# Minibinder mutations against RlmN

The target is the probable dual-specificity RNA methyltransferase RlmN from Myxococcota.

Target sequence: MGETWQIRRPRRGVPRSTTPNLRGMTRAELGDWLTREFGAPRFRADQVFAWLHARRVDEFEAMTNLPKAERAALGERASVERLGVDTVQRAADGTRKLRLRTADGEAIESVLIPNDERGFTQCISSQVGCALDCRFCATASLGFTRNLDTWEIVDQVARARELLTADARSEGARWIPRVTNVVYMGMGEPLHNFNQVRRSIDILTDDAGDAIAGRRITVSTSGLVPAIERFAREGLGLEVGLAVSLNATTDAVRDQVMPINRRWNISTLLAAVREVPTSRRRRVTFEYVLLSDVNDTDADARRLVALLREFRCHVNVIPFNPHPHAPFRRPSDRRVGAFVEVLRGAGVQCWLRTPRGDDIQAACGQLAADA

Starting binder: MLTRKELFELFRKEIKEEYGDNVSDIDFLMISMEIIDEWFKNGSVSKEEYKDVFLYLVSLLEK

Backbone model:
């Protein structure tokens, strides 16, 4: 690695080469921007926000409760560009995988998983690639390109709603299934992109737009402790759920499968999670990917019980979903059952997550944005 | 063109102006990742420059 980067010194006041995309502004930010740029009254933000996030129009000219001159002026100073939709795959179990295209040509994936409420849980991406080196995850093999902008995060949900509407209409359905839950478990470490993820939550939960209840949103992390501490200080655990990718019960194993553990080991991670304020009815989620002959023994399950005793939590047990980018294997059904029985026998609230969308590479840990 | 030292001096300047002088090494790295992200979005750095710097900051933070 060289000692010098080929970076020109950034200049303050350099004209922006890009216009702001208004889909990435919270309603408050939109109001401030409209006032600053146009002298617009505060209620203008409510109008524009509803067009973008409730009606999901593709262009300013469709915002017909705004004067024509204002629509034109908005088009000169801002963008409402959308993610491209490259492909949609549908698994036998009803899971959909969307490959989406950014304006600068990058690919990301999002997954719609049917849930028990006659709707969908949507898994959304926060980065193009991932900067972490989790050894069981297909996204790690892509490397990292960049963080997603807020509009690129929120538009995944809008594109999903449009897909579900189109599918329901083509099938003659009596109603349109909804995106009821959002999980930041797609490509990337969400807390590497903290500010854009935070802003996307504000947009997705706004009653004037998608109006997804915060209790139905979960942010995942592999254990970026300083960002968990910020999550705690900002009170974000009172607004949305936190899921922690634990995946091992000893540091020796966690170092091997999740190299971030070398910087913040299990005890340090759990100390940070302990400090996250949550509502009385909310449990922290711990994610545990079972890897055959790595982390799946009864001794591992007993250590997991001991580690999690202090927490009001759920454990999601996820048998490994094979993909070409990692050498791990799924444990046998018997081994999985034994692991789960140790947890449940000790009173741990535990869910066994069956694979969804495996036939289209949409199961947990399989997203690679393959052409 | 900037050396690593010169780049980190720019980060220190930006961080000092907004956060003052008492920023831990970990917080410095975390905020620097936000700064390089902003520089990419406003066109001040190329995608390749941004990627190299972001990954270097992550390596310092997570090693």
């Amino acid at each position: 690695m060289g000692e010098t980067w080929q970076i020109r010194r950034p200049r303050r006041g350099v004209p922006r080469s890009t216009t702001p995309n208004l889909r990435g502004m919270t309603r408050a930010e939109l109001g401030d921007w409209l006032t600053r740029e146009f002298g617009a009254p505060r209620f203008r933000a409510d109008q524009v926000f509803a067009w973008l996030h409730a009606r999901r129009v593709d262009e300013f000219e469709a915002m017909t409760n705004l004067p024509k001159a204002e629509r034109a002026a908005l088009g000169e100073r801002a963008s409402v560009e959308r993610l491209g939709v490259d492909t949609v795959q549908r698994a036998a179990d009803g899971t959909r995988k969307l490959r989406l295209r950014t304006a600068d040509g990058e690919a990301i994936e999002s997954v719609l998983i049917p849930n028990d409420e006659r709707g969908f849980t949507q898994c959304i991406s926060s980065q193009v690639g991932c900067a972490l080196d989790c050894r069981f995850c297909a996204t790690a093999s892509l490397g990292f390109t960049r963080n997603l902008d807020t509009w690129e995060i929120v538009d995944q949900v809008a594109r999903a709603r449009e897909l579900l509407t189109a599918d329901a209409r083509s099938e003659g359905a009596r109603w349109i299934p909804r995106v009821t839950n959002v999980v930041y478990m797609g490509m990337g470490e969400p807390l590497h992109n903290f500010n854009q993820v935070r802003r996307s939550i504000d947009i997705l939960t706004d009653d004037a737009g998608d109006a997804i209840a915060g209790r139905r949103i979960t942010v995942s992390t592999s254990g970026l402790v300083p960002a968990i501490e910020r999550f705690a200080r900002e009170g974000l655990g009172l607004e949305v759920g936190l899921a922690v990718s634990l995946n091992a019960t000893t540091d020796a194993v966690r170092d091997q499968v999740m190299p971030i553990n070398r910087r913040w080991n299990i005890s340090t991670l759990l100390a940070a999670v302990r400090e996250v304020p949550t509502s009385r009815r909310r449990r922290v989620t711990f994610e545990y990917v079972l890897l055959s002959d790595v982390n799946d023994t009864d001794a591992d399950a007993r250590r997991l019980v001991a580690l999690l005793r202090e927490f009001r939590c759920h454990v999601n047990v996820i048998p490994f979903n094979p993909h070409p980018h990692a050498p791990f294997r799924r444990p046998s059904d018997r081994r999985v059952g034994a692991f789960v029985e140790v947890l449940r026998g000790a009173g741990v609230q535990c869910w066994l997550r069956t694979p969804r969308g495996d036939d289209i590479q949409a199961a947990c840990g399989q997203l690679a944005a393959d052409a | 063109m900037l050396t690593r030292k010169e780049l980190f001096e720019l980060f220190r300047k930006e961080i000092k102006e907004e956060y003052g002088d008492n920023v831990s090494d970990i917080d410095f790295l975390m905020i620097s990742m936000e700064i390089i992200d902003e520089w990419f979005k406003n066109g001040s750095v190329s995608k390749e420059e941004y990627k190299d710097v972001f990954l270097y900051l992550v390596s310092l933070l997570e090693k």

Every structure here is a prediction, and every outcome is computed from those models rather than measured.

## The binder's ends and third helix

Design 1 makes R4W and E62W in the starting binder, the initial reference, and the predicted loss is large. Binder R4 originally lies against target M1, E3 and W5, while E62 hydrogen-bonds to target H192 and touches I260 and W264. With two bulky tryptophans, the binder cannot be placed reliably, and neither mutation can be blamed alone.

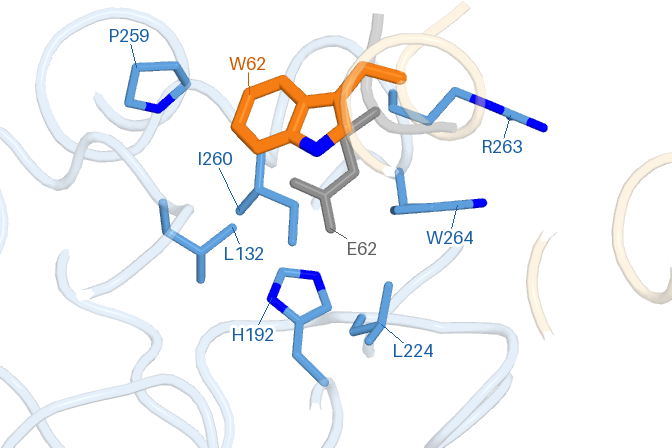
E62W near target H192, I260 and W264, with the old side chain gray, the new one orange and target residues blue. In every panel, a dashed line is a polar contact in that particular model; a bond that most other predictions lack is treated as absent in the text.

Design 2, with I26T and F54Y, ranks better and becomes the reference. Threonine keeps isoleucine's contact with target P226. Tyrosine still rests on target F144 and adds hydrogen bonds to target N147 and the H192 backbone. A ring tipped with a hydroxyl plausibly suits this partly polar site, though the two mutations are not separated.

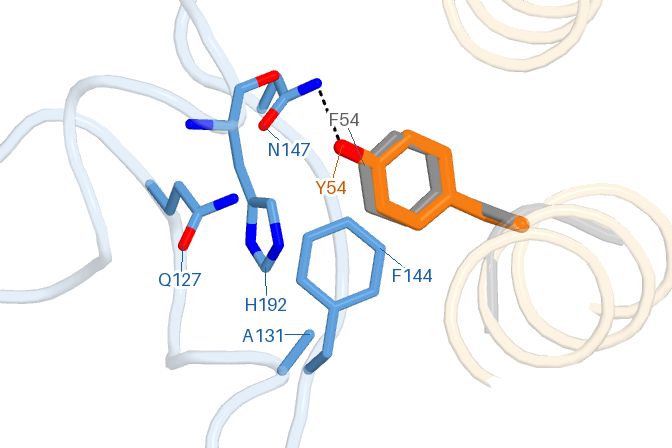
F54Y among target F144, N147 and H192.

## The second helix and the target's N-terminal loop

Design 3 pairs M30V with V45F and is expected to hurt greatly. In the reference, binder M30 reaches target P226 and A227, and V45 touches target I7. Shortening one side chain or enlarging the other could spoil the fit, but no dependable complex emerges to show which.

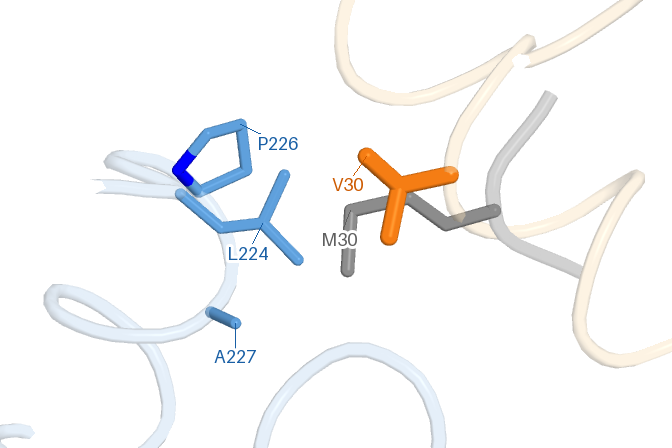
M30V beside target L224, P226 and A227.

For design 4, M30R and E49L, the predicted effect is strongly negative. Arginine brings charge to the nonpolar target P226 and A227, and leucine removes a carboxylate beside target Q6 and I7. Placement is again uncertain. Both replacements of M30 accompany losses, suggesting that methionine is useful, although neither comes alone.

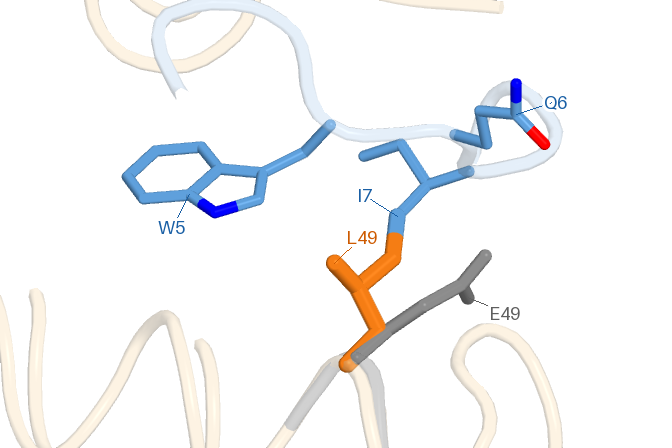
E49L beside target W5, Q6 and I7.

Design 5 carries L2V and Y50L and ranks worse. Valine preserves the backbone hydrogen bond to target W5 and the contact with I7. Binder Y50 spans target F144 and R146, whereas leucine meets only R146, so lost aromatic packing is the likelier cause.

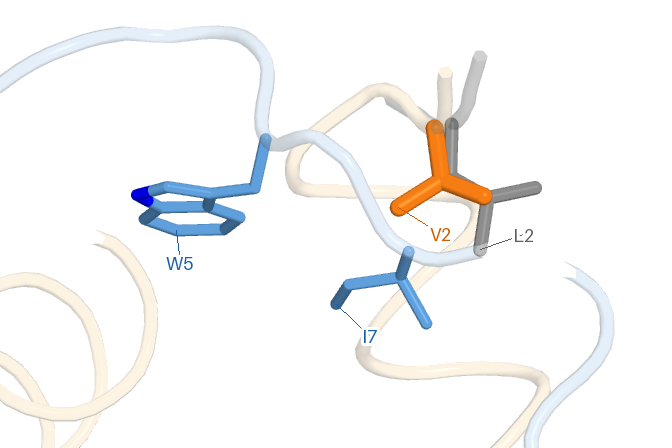
L2V next to target W5 and I7.

## Along the third helix

Design 6 combines R4Y, W39D, K51L and E62F, for a large predicted loss. The binder docks differently: position 39 moves from target P10 to R8, position 51 leaves target F144, and F62 settles against target F194, P226, A227 and R230. The new contacts apparently fail to make up for the original arrangement.

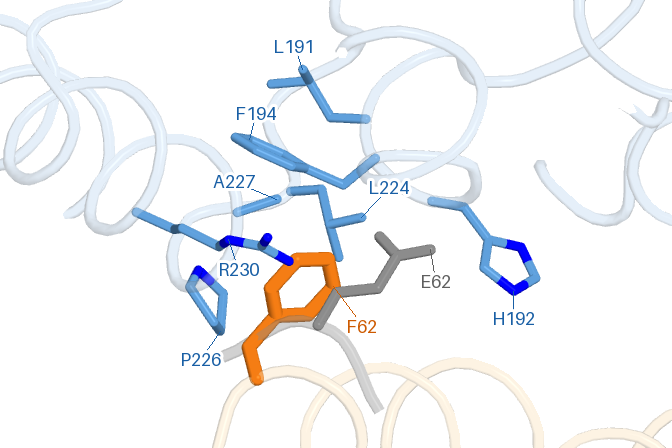
E62F near target F194, P226, A227 and R230, with the old binder laid onto the new pose.

D52P and V58S, in design 7, are expected to hurt. Proline gains contact with target W5 but may strain the binder's third helix. Valine sits against target A131, which the smaller, polar serine only grazes, and binder L55 loses its contact with A131 too.

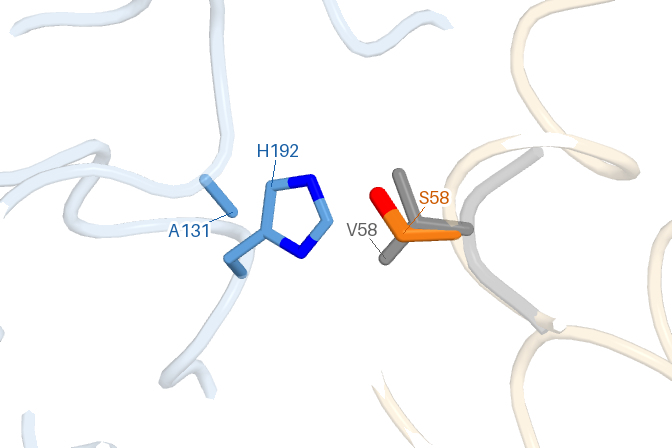
V58S beside target A131 and H192.

Design 8 introduces N42S and L55F and ranks far worse. Binder N42 only brushes target S17 and T18 in the reference, while L55 fits against target A131 and F144. Phenylalanine may crowd that spot, but the modelled complex is too uncertain to tell.

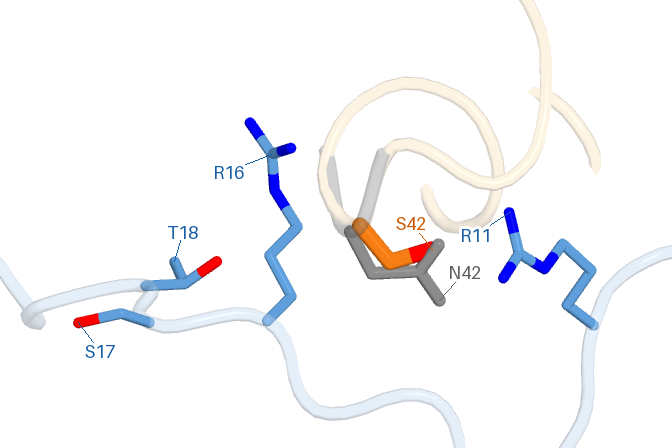
N42S near target R16, S17 and T18.

## Charged positions around the interface

With E14A and K41R, design 9 gives a predicted gain and becomes the reference. Alanine gives up a salt bridge to target R12, while arginine retains lysine's salt bridge to target D149. Elsewhere, binder D37 gains packing against target N147, and binder Y50 hydrogen-bonds to that residue's backbone. These may contribute, as the mutated residues' own contacts do not explain the gain.

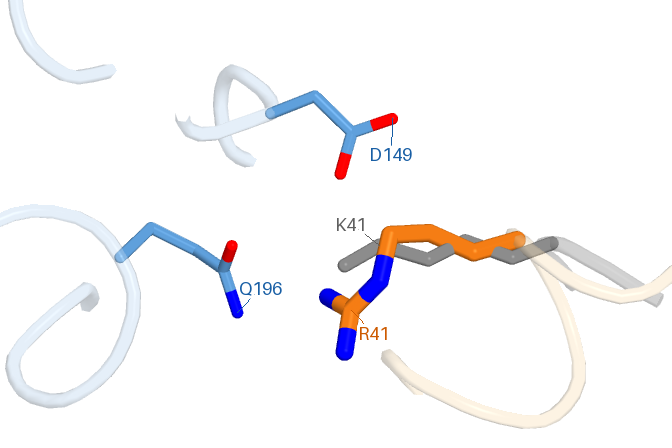
K41R near target D149 and Q196.

Design 10 makes R4P and K47A, with a strongly negative predicted effect. Binder R4 loses its salt bridge to target E3 and its packing against W5, and K47 loses its salt bridges to target D104 and E106. Neither replacement holds a lasting contact, and the binder shifts. Lost charge pairing is a plausible cause, as is proline's constraint on the backbone.

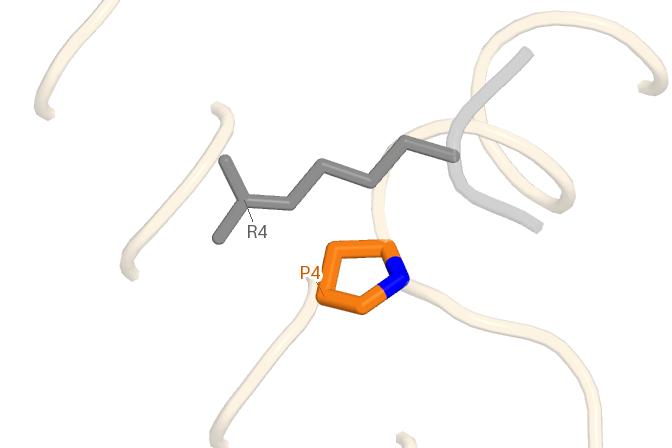
R4P with the old binder laid onto the new pose and no target residue close enough to draw.

E49D, Y56A, L61K and E62I bring design 11 a large predicted loss. In a shifted complex, binder position 49 leaves target Q6 and I7 and forms a salt bridge with R11. A56 still touches target W5, but K61 loses leucine's packing against target W264, and I62 finds no steady partner. The added salt bridge seems insufficient compensation.

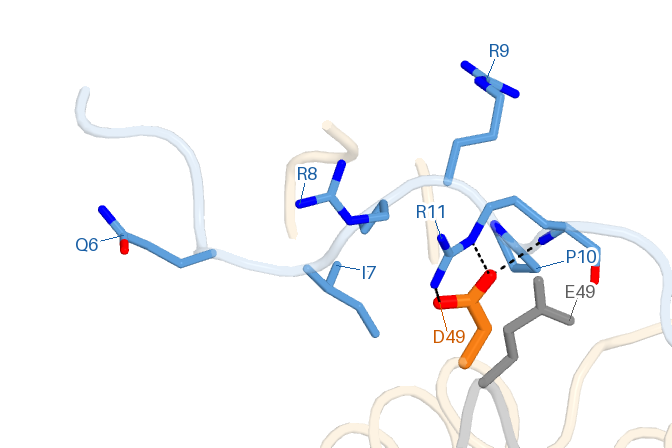
E49D along target Q6, I7, P10 and R11.

Design 12, carrying E38A, K47N, Y50S and E62D, ranks far worse. No trustworthy docking results. Binder E38 and E62 have little target contact in the reference, so suspicion falls on removing the charge that pairs with target D104 and E106 and the ring that covers target F144 and R146.

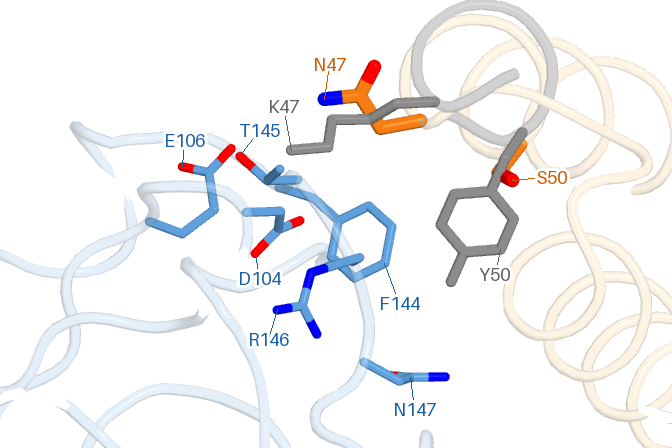
K47N and Y50S near target D104, E106, F144 and R146, with the variant laid onto the earlier design's pose.

## The first helix and the patch around target W264

Design 13 tests L10I and E62L and ranks about level with the reference, which stays. Binder position 10 trades packing against target P10 for a glancing contact with R9, while L62 gains packing against target W264. The effects may cancel, or both may be small.

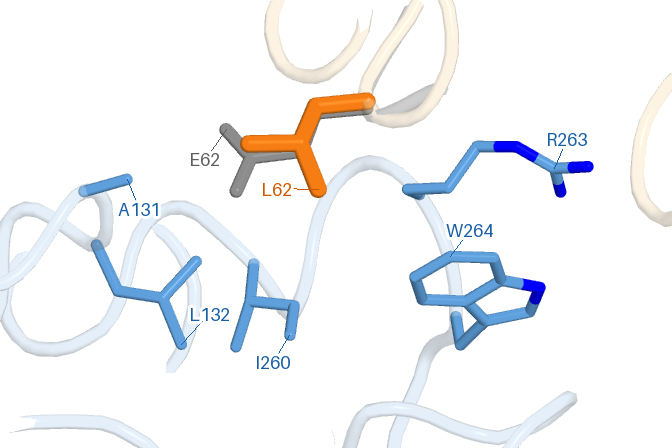
E62L near target L132, R263 and W264.

The predicted effect of K13R and E17R, in design 14, is neutral, and neither is kept. Neither binder position engages the target consistently in the reference. Afterward, R17 remains free and R13 lies near the like charge of target R9, so neither arginine finds a favorable partner.

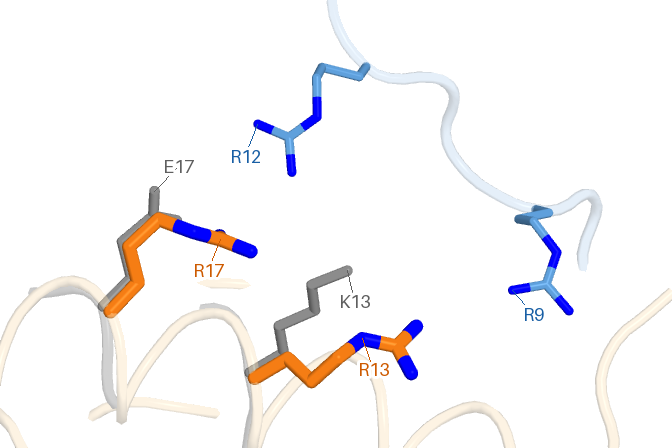
K13R and E17R with target R9 and R12.

Design 15 combines L10I, Y19K, Y56M and E62L; it is expected to help and becomes the reference. Binder I10 rests against target R9, M56 keeps tyrosine's contact with target W5, and L62 meets the hydrophobic target I260 and W264. K19 has no stable target contact. Comparison with design 13 points to Y19K, Y56M or both, perhaps acting with the other mutations, though their contacts do not show why.

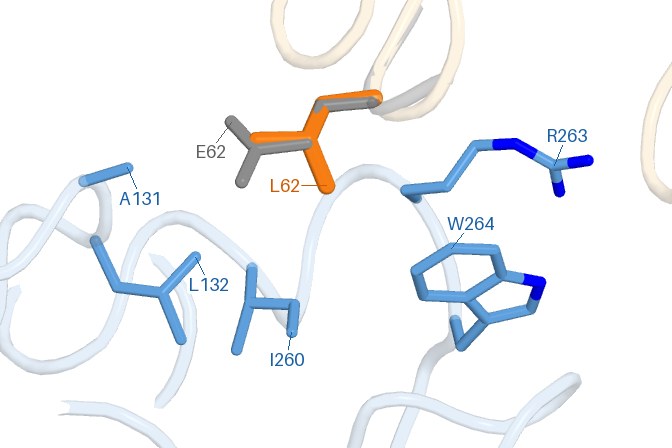
E62L beside target I260, R263 and W264.

## What the target wants

Design 15 is the best overall and ranks far better than the start, with a confidently modelled interface. It carries L10I, E14A, Y19K, I26T, K41R, F54Y, Y56M and E62L.

Final binder: MLTRKELFEIFRKAIKEEKGDNVSDTDFLMISMEIIDEWFRNGSVSKEEYKDVYLMLVSLLLK

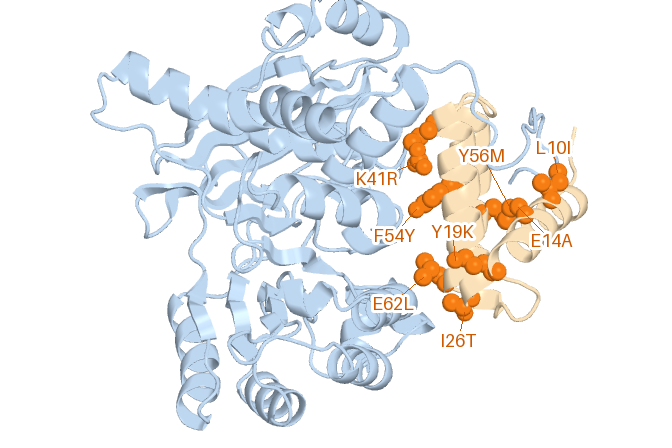
The final complex, with the target pale blue, the binder pale orange and side chains that differ from the start as orange spheres.

The predictions favor aromatic residues at binder positions 50 and 54 against target F144, with tyrosine at 54 adding hydrogen bonds to target N147 and H192. They favor positive side chains at binder 47, facing target D104 and E106, and at 41, facing target D149. Binder E34 pairs with target R230 but is never varied.

Much of the remaining preferred interface is nonpolar. Binder L2, L7, V45, V53 and M56 cover target W5 and I7, binder M30 meets target P226 and A227, and binder L55 and V58 meet target F144 and A131, respectively. Leucines at binder 61 and 62 lie against target W264.

Because mutations always come in groups, each preference is an inference. With that caveat, the predictions argue against prolines in the binder's helices, removing K47's charge or Y50's ring, replacing M30 or R4, polar residues at 58 or 61, and bulky aromatics at 45, 55 or 62.